# Shaping a minibinder against a DUF98 protein

The target is a DUF98 domain-containing protein from the Bacillus cereus group.

Target sequence: MHIKEYELSSYGRLVTYTKSSMTELLEIYHNTIIKVNLIRQNTDLPILKVFNTKLPDYFLVREATLESEETGEIFLYAISIVFIEKFQKEVMEDLIKGVEPIGKILDKYKLDTSRKIENVNIYQEEGMAKHLQIGCEDKILGKTYTINSEKEPLFLISEFFPLKKLIE

Starting minibinder: MSKFKEALEEFKGKFSPEAYAAVLELLYFYLGRVFNGKDDISEEEYEEMLKEIKEAYEEYRKEKEE

Structure prediction before any mutation:
Amino acid sequence: MHIKEYELSSYGRLVTYTKSSMTELLEIYHNTIIKVNLIRQNTDLPILKVFNTKLPDYFLVREATLESEETGEIFLYAISIVFIEKFQKEVMEDLIKGVEPIGKILDKYKLDTSRKIENVNIYQEEGMAKHLQIGCEDKILGKTYTINSEKEPLFLISEFFPLKKLIE
Amino acid sequence: MSKFKEALEEFKGKFSPEAYAAVLELLYFYLGRVFNGKDDISEEEYEEMLKEIKEAYEEYRKEKEE
Repeated sequence: MHIKEYELSSYGRLVTYTKSSMTELLEIYHNTIIKVNLIRQNTDLPILKVFNTKLPDYFLVREATLESEETGEIFLYAISIVFIEKFQKEVMEDLIKGVEPIGKILDKYKLDTSRKIENVNIYQEEGMAKHLQIGCEDKILGKTYTINSEKEPLFLISEFFPLKKLIE
Repeated sequence: MSKFKEALEEFKGKFSPEAYAAVLELLYFYLGRVFNGKDDISEEEYEEMLKEIKEAYEEYRKEKEE
């Protein structure tokens, strides 16, 4: 399914196409503090070790929701791949801790990064719907982007939103 | 079974099916960046990994339909 088949609201267009921090956007738009609800995280996935290349040996995979601290409203479900070997120790420790949104960690350590939107698609996934607390047949907008430093990816991120919240 | 496919199967067991599927999509993009970058993998390695990712994703779809 393609995004062109839907008329996005102003909020939907901001969320879908922003290249800025999603955490910051959500905090400003909803006038709330964003809480990370960590579902699952694993830091010992040597999937890329099978190559005799310059690829990273290890990375962190994080499964989480971003929620309003005040209301508990779930704004998005996220899957993040973090190339943790590329960070200084204190940054790596905060990322592994999984308490702060990634954007706030980047700001805290003043890391000079840029975001590149790679893909936007429509999904219908029962498991994601459960994480978002929506109907099992409800459609979901998925936004995939990278966070880069000097053209090198540090993060691969997919964020999934209830489509109903993003359209007229 | 290749070592890459074995790694994907191990990873599959550590996350929810929807998280695993999302990771497969992210890896698909990442490998394209690596292959087109100067930290090269061979074309044969790249095509094999893409094939294995696509096969894993199709298996996910089959299991979901069951």

The binder has three helices. Helix 1 lies against a largely hydrophobic target loop bearing L45, I47, V50 and F51. Helix 2 crosses the target's strands, while helix 3 reaches target F51 and E125. Every structure here, and every gain, loss or tie in binding, comes from computation rather than measurement.

Substitutions always refer to the binder. Each design modifies the baseline, initially the starting sequence, and replaces it only if predicted to bind better.

## Helix 2 and the target's strands

Problem: What does L26V/Y30F do in the middle of helix 2?

Solution: Computed binding goes down sharply. Valine keeps target I81 and L156 but loses I157. The original tyrosine touches target L48, L55, F83, P153 and L156, whereas phenylalanine retains only L156, and the binder shifts. Both side chains shrink, probably leaving this hydrophobic surface poorly covered.

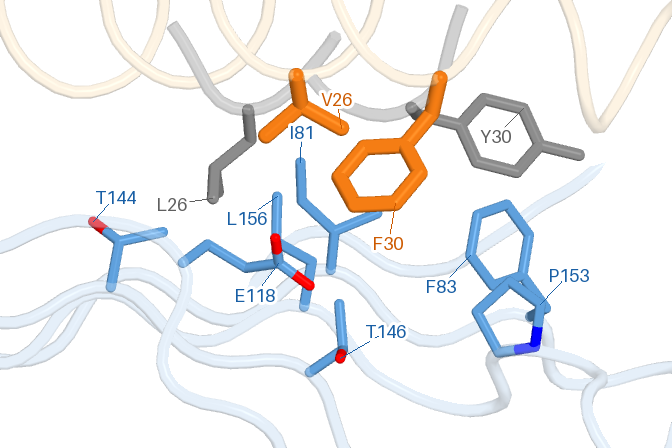
Y30F and L26V, with old side chains gray, new ones orange, and target residues including I81, F83, P153 and L156 blue. Dashes in these pictures mark polar contacts in a single prediction; only those that persist from model to model count as bonds in the text.

Problem: How does E18L/L31F fare, on the same helix?

Solution: Predicted affinity falls steeply, and the binder cannot be placed reliably. In the baseline, binder E18 lies against target Y77, G127 and M128 and hydrogen-bonds to H131, a bond leucine cannot make. Binder L31 only grazes target F51. Either substitution could be responsible.

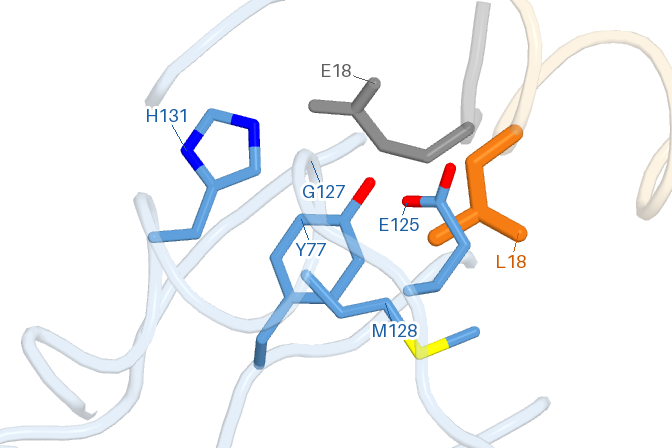
E18L with target Y77, G127, M128 and H131.

Problem: What follows from E25Q/L26M/D39K/E45Q?

Solution: The set is predicted to improve binding and becomes the baseline. Methionine keeps leucine's partners and adds target I79 and S158, suggesting that a long, flexible chain suits these strands. Glutamine 25 preserves the hydrogen bond to target Y123. Lysine 39 gives up aspartate's contact with target K54, while glutamine 45, on helix 3, gains target F51. The individual contributions cannot be separated.

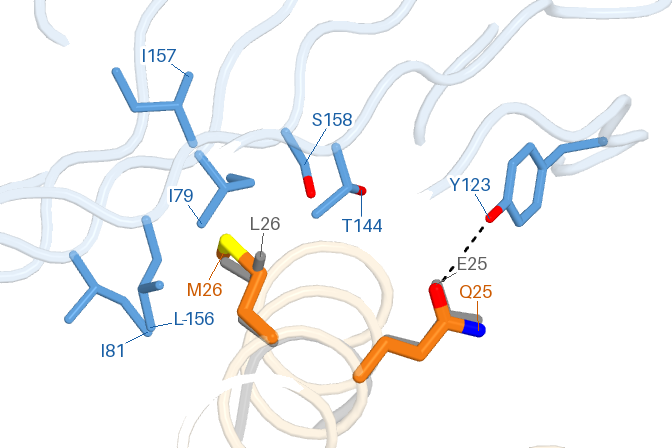
L26M and E25Q with target I79, I81, Y123, L156, I157 and S158.

Problem: What about E18K/D40E, in helix 2 and the loop after it?

Solution: Computed binding goes down a long way. Binder E18 sits near negatively charged target E63, so lysine might seem attractive. Yet it touches only target E125 and M128, losing Y77, G127 and the H131 bond, which may matter more than charge. Glutamate 40 also loosens the contact with target K54.

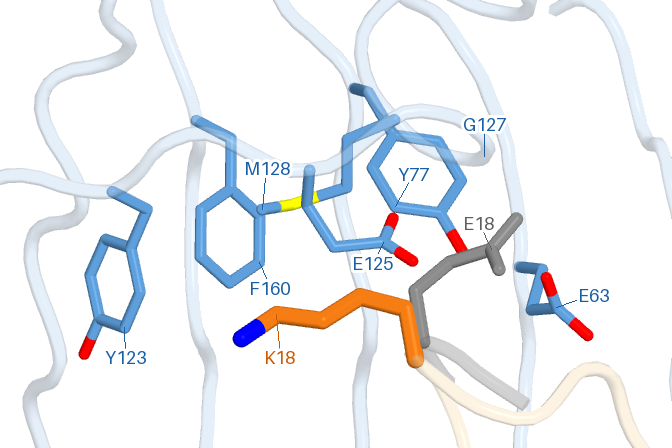
E18K with target E63, Y77, E125, G127 and M128.

Problem: How does helix 2 respond to A19Q/L27M?

Solution: The pair is predicted to impair binding severely, and no dependable complex emerges. Binder A19 nestles against target E63 and I79, where glutamine may lack room. Binder L27 only brushes target I47, F59 and I81, but its replacement could contribute too.

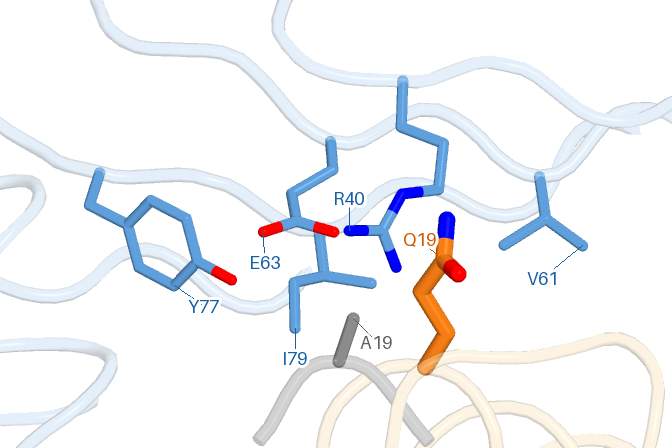
A19Q with target V61, E63, Y77 and I79.

Problem: Where does R33Q/N36E/Q45E/M49K, spanning helices 2 and 3, leave the design?

Solution: Predicted affinity holds about level, so the baseline stays. Glutamine 33 hydrogen-bonds to target E118 and T146. It loses arginine's E118 salt bridge and N148 bond but escapes the like charge of target K116, perhaps an even trade. Position 36 remains away from the target. Glutamate 45 loosens its hold on target F51, which lysine 49 touches as methionine does.

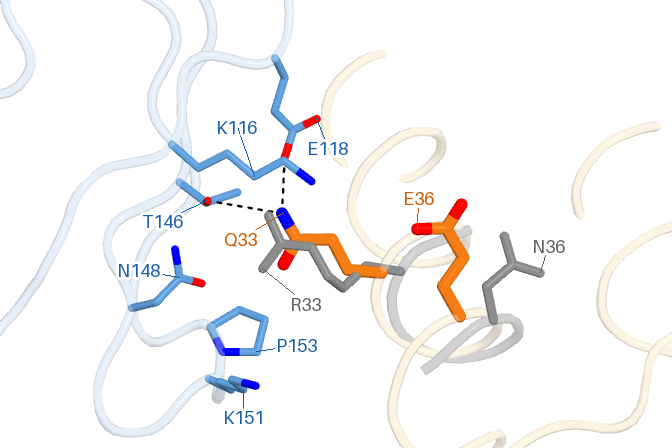
R33Q and N36E with target K116, E118, T146 and N148.

## Helix 1, the adjoining loop and their neighbors

Problem: What is the effect of F4Y/F15L/M26Q/G32N?

Solution: Computed binding is essentially unchanged, and nothing is adopted. Tyrosine 4 keeps target V50 and F51 but loses I47. Leucine 15 keeps V61 while releasing target R40, Q41 and N42. Glutamine 26 hydrogen-bonds to target S158 and the backbone of I79 and L156, plausibly compensating for methionine's wider packing. Position 32 makes no lasting contact either way.

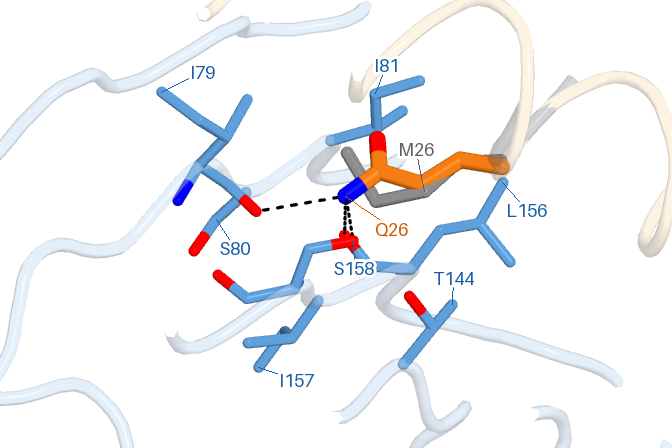
M26Q with target I79, I81, L156 and S158.

Problem: What happens with K3R/E48A, on helices 1 and 3?

Solution: Predicted affinity scarcely moves, and the baseline stands. Arginine rests on target V50 just as lysine does. Alanine loses glutamate's contact with target F51, which appears dispensable.

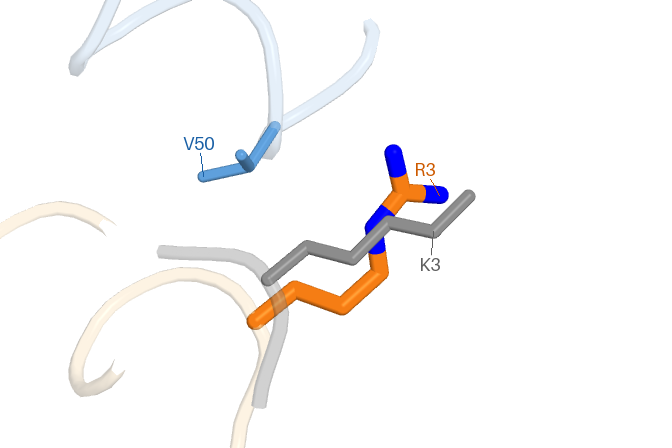
K3R beside target V50.

Problem: How does F15L/F29I compare, in the first loop and helix 2?

Solution: Computed binding goes up, making this the baseline. Leucine again keeps only target V61, and isoleucine keeps target E118 but drops N119. These losses do not explain the gain, though a resettling of helix 1 might. Binder E10 now meets target P46, binder F11 trades target V61 for F59, and binder K14 forms a salt bridge with target D44. F15L also appears in an earlier neutral design, so it cannot simply take the credit.

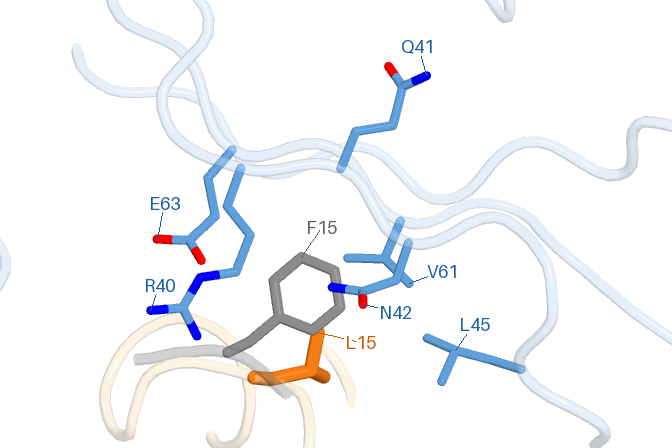
F15L with target R40, Q41, N42 and V61.

Problem: What does F4M/E18V bring to helices 1 and 2?

Solution: Predicted affinity falls, so the pair is set aside. Methionine loses the contact that phenylalanine now makes with target L48. Valine stays against target Y77, G127 and M128 and removes the like charge near E63 and E125, but forfeits H131. Either loss could outweigh that electrostatic relief.

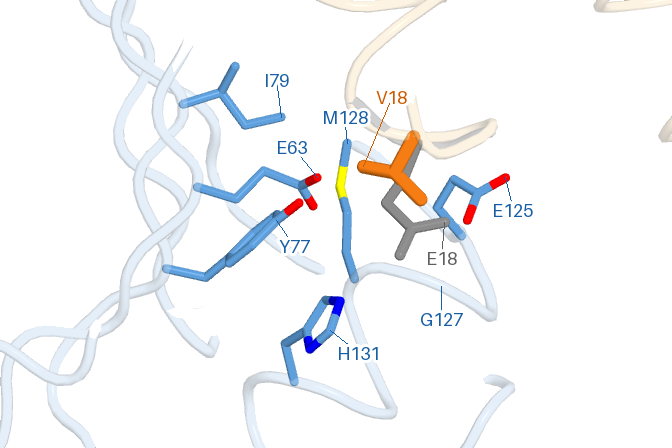
E18V with target E63, Y77, E125, G127, M128 and H131.

Problem: What comes of L8V/F11L, both in helix 1?

Solution: Computed binding stays much the same, as does the baseline. Leucine 11 keeps target L45 and I47 but loses the ring's contacts with P46 and F59. Position 8 goes from no regular contact to grazing target I47. Binder F4 and A7 also pick up that isoleucine, possibly offsetting the loss.

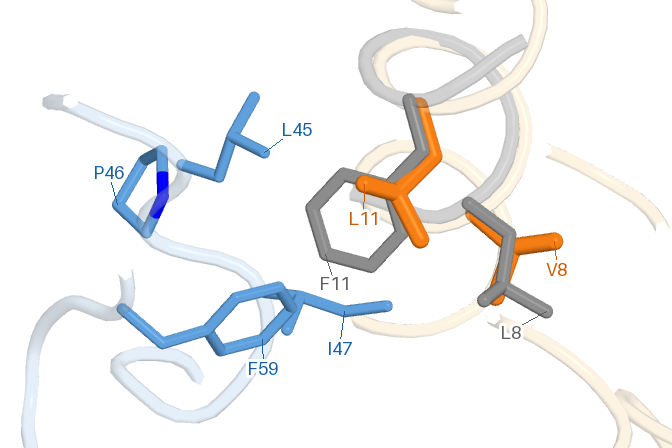
F11L and L8V with target L45, P46, I47 and F59.

Problem: And what of F11L/L31I?

Solution: The pair is predicted to leave binding about where it is and is not kept. Leucine 11 now retains only target L45, while binder F4 and L8 meet target I47. Isoleucine 31 drops a faint contact with target L48. Helix 1 seems able to redistribute its packing around a smaller hydrophobic residue.

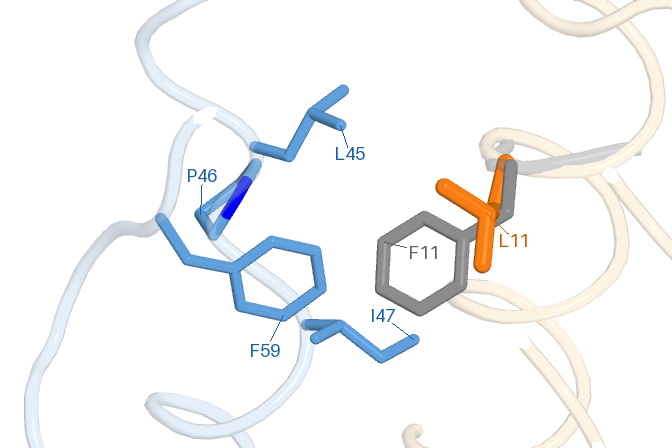
F11L with target L45, P46, I47 and F59.

## Along helix 2 and beside the target's loops

Problem: How does E18K/A22L/Y30I/I41M fare?

Solution: Predicted affinity falls heavily. Lysine again loses target Y77, G127 and H131. Leucine 22 keeps target I79 and exchanges F160 for I81, L156 and S158. Isoleucine 30 keeps target F83 and P153 but loses P56 and L156, while methionine 41, in the loop, leaves target L55 and just skims T53. Binder Q25 and Y60 also lose their hydrogen bonds to target Y123 and E125, so the damage looks widespread.

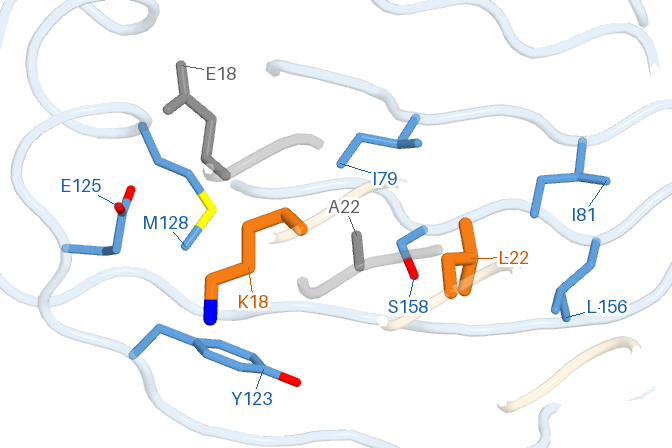
E18K and A22L with target I79, I81, E125, M128, L156 and S158.

Problem: What does E18V/L31E do within helix 2?

Solution: Computed binding goes down drastically, and the binder's position becomes uncertain. Valine cannot hydrogen-bond to target H131, and glutamate puts a charge where leucine lightly touches hydrophobic target L48. E18V fares less badly alongside F4M, which suggests that L31E adds a cost.

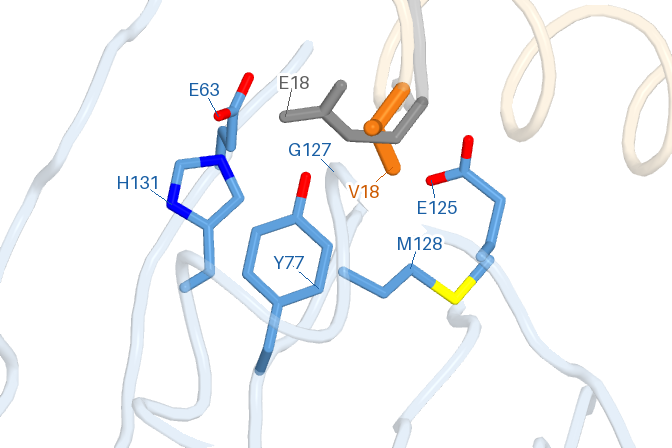
E18V with target Y77, G127, M128 and H131.

Problem: What is the result of F11H/A19Y?

Solution: These substitutions are predicted to impair binding greatly, leaving no trustworthy arrangement to inspect. Histidine is more polar than the phenylalanine lying among target L45, P46, I47 and F59. Tyrosine, like glutamine earlier, may overfill alanine's space beside target E63 and I79. Both explanations remain inferences.

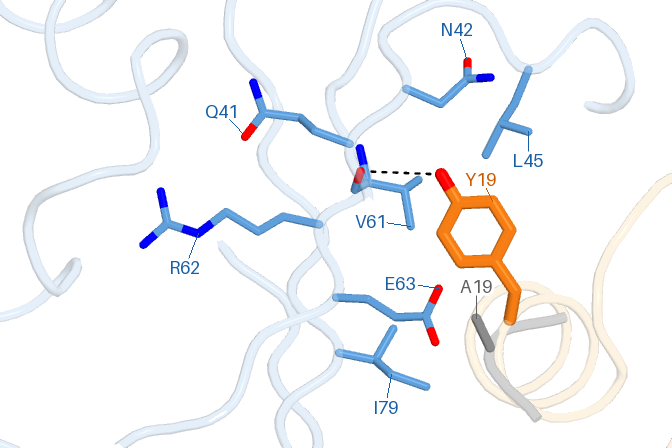
A19Y with target V61, E63 and I79.

Problem: How does F11Y/R33W compare with the baseline?

Solution: Predicted affinity rises, and both substitutions are kept. Tyrosine retains target L45, P46 and F59, loses I47, and hydrogen-bonds to the P46 backbone. Tryptophan gives up arginine's salt bridge and its bonds to target T146 and N148. Instead it spreads across target K116, T146, N148, K151 and P153 while hydrogen-bonding to E118. Glutamine here also removes the positive charge, yet that design only ties, so the broad ring may matter. Neither substitution is tested alone.

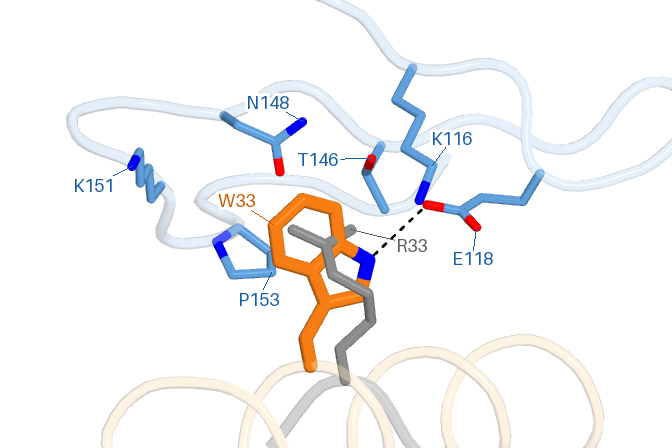
R33W with target K116, E118, T146, N148, K151 and P153.

## The assembled interface

The best design carries F11Y/F15L/E25Q/L26M/F29I/R33W/D39K/E45Q, and its computed binding is far above that of the start, with a confidently modelled interface.

Final sequence: MSKFKEALEEYKGKLSPEAYAAVLQMLYIYLGWVFNGKKDISEEQYEEMLKEIKEAYEEYRKEKEE

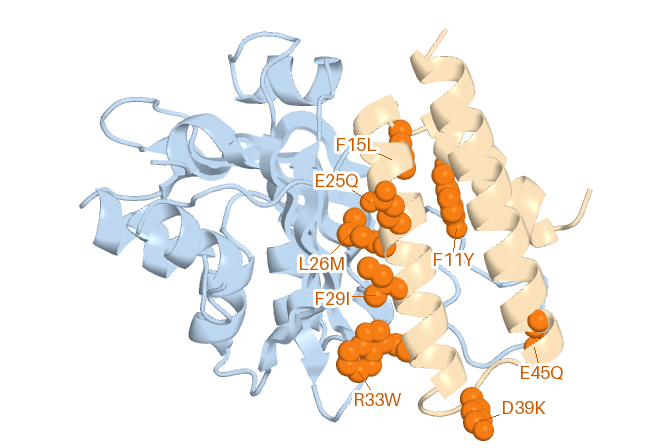
The final complex, with the target pale blue, the binder pale orange, and side chains that differ from the start as orange spheres.

## What this target wants

Since substitutions come in groups, preferences at single positions are inferred. The predictions favor an interface carried by binder helix 2. At its start, they favor E18, bonded to target H131 despite nearby acids, and small alanines at 19 and 22 against target I79. Farther along, they favor methionine at 26 across target I79, I81 and L156, with glutamine apparently tolerated, and tyrosine at 30 against target F83 and P153. Position 33 suits a broad ring that can also donate a hydrogen bond to target E118.

Around helix 1, the predictions favor an aromatic residue at 4, tyrosine at 11 reaching the target's P46 backbone, and leucine at 15 against target V61. Binder positions 3 and 48 look permissive.

The changes to avoid are those found in designs with weaker predicted binding: replacing binder E18, enlarging A19, shortening position 26 to valine, replacing Y30, or putting an acid at 31.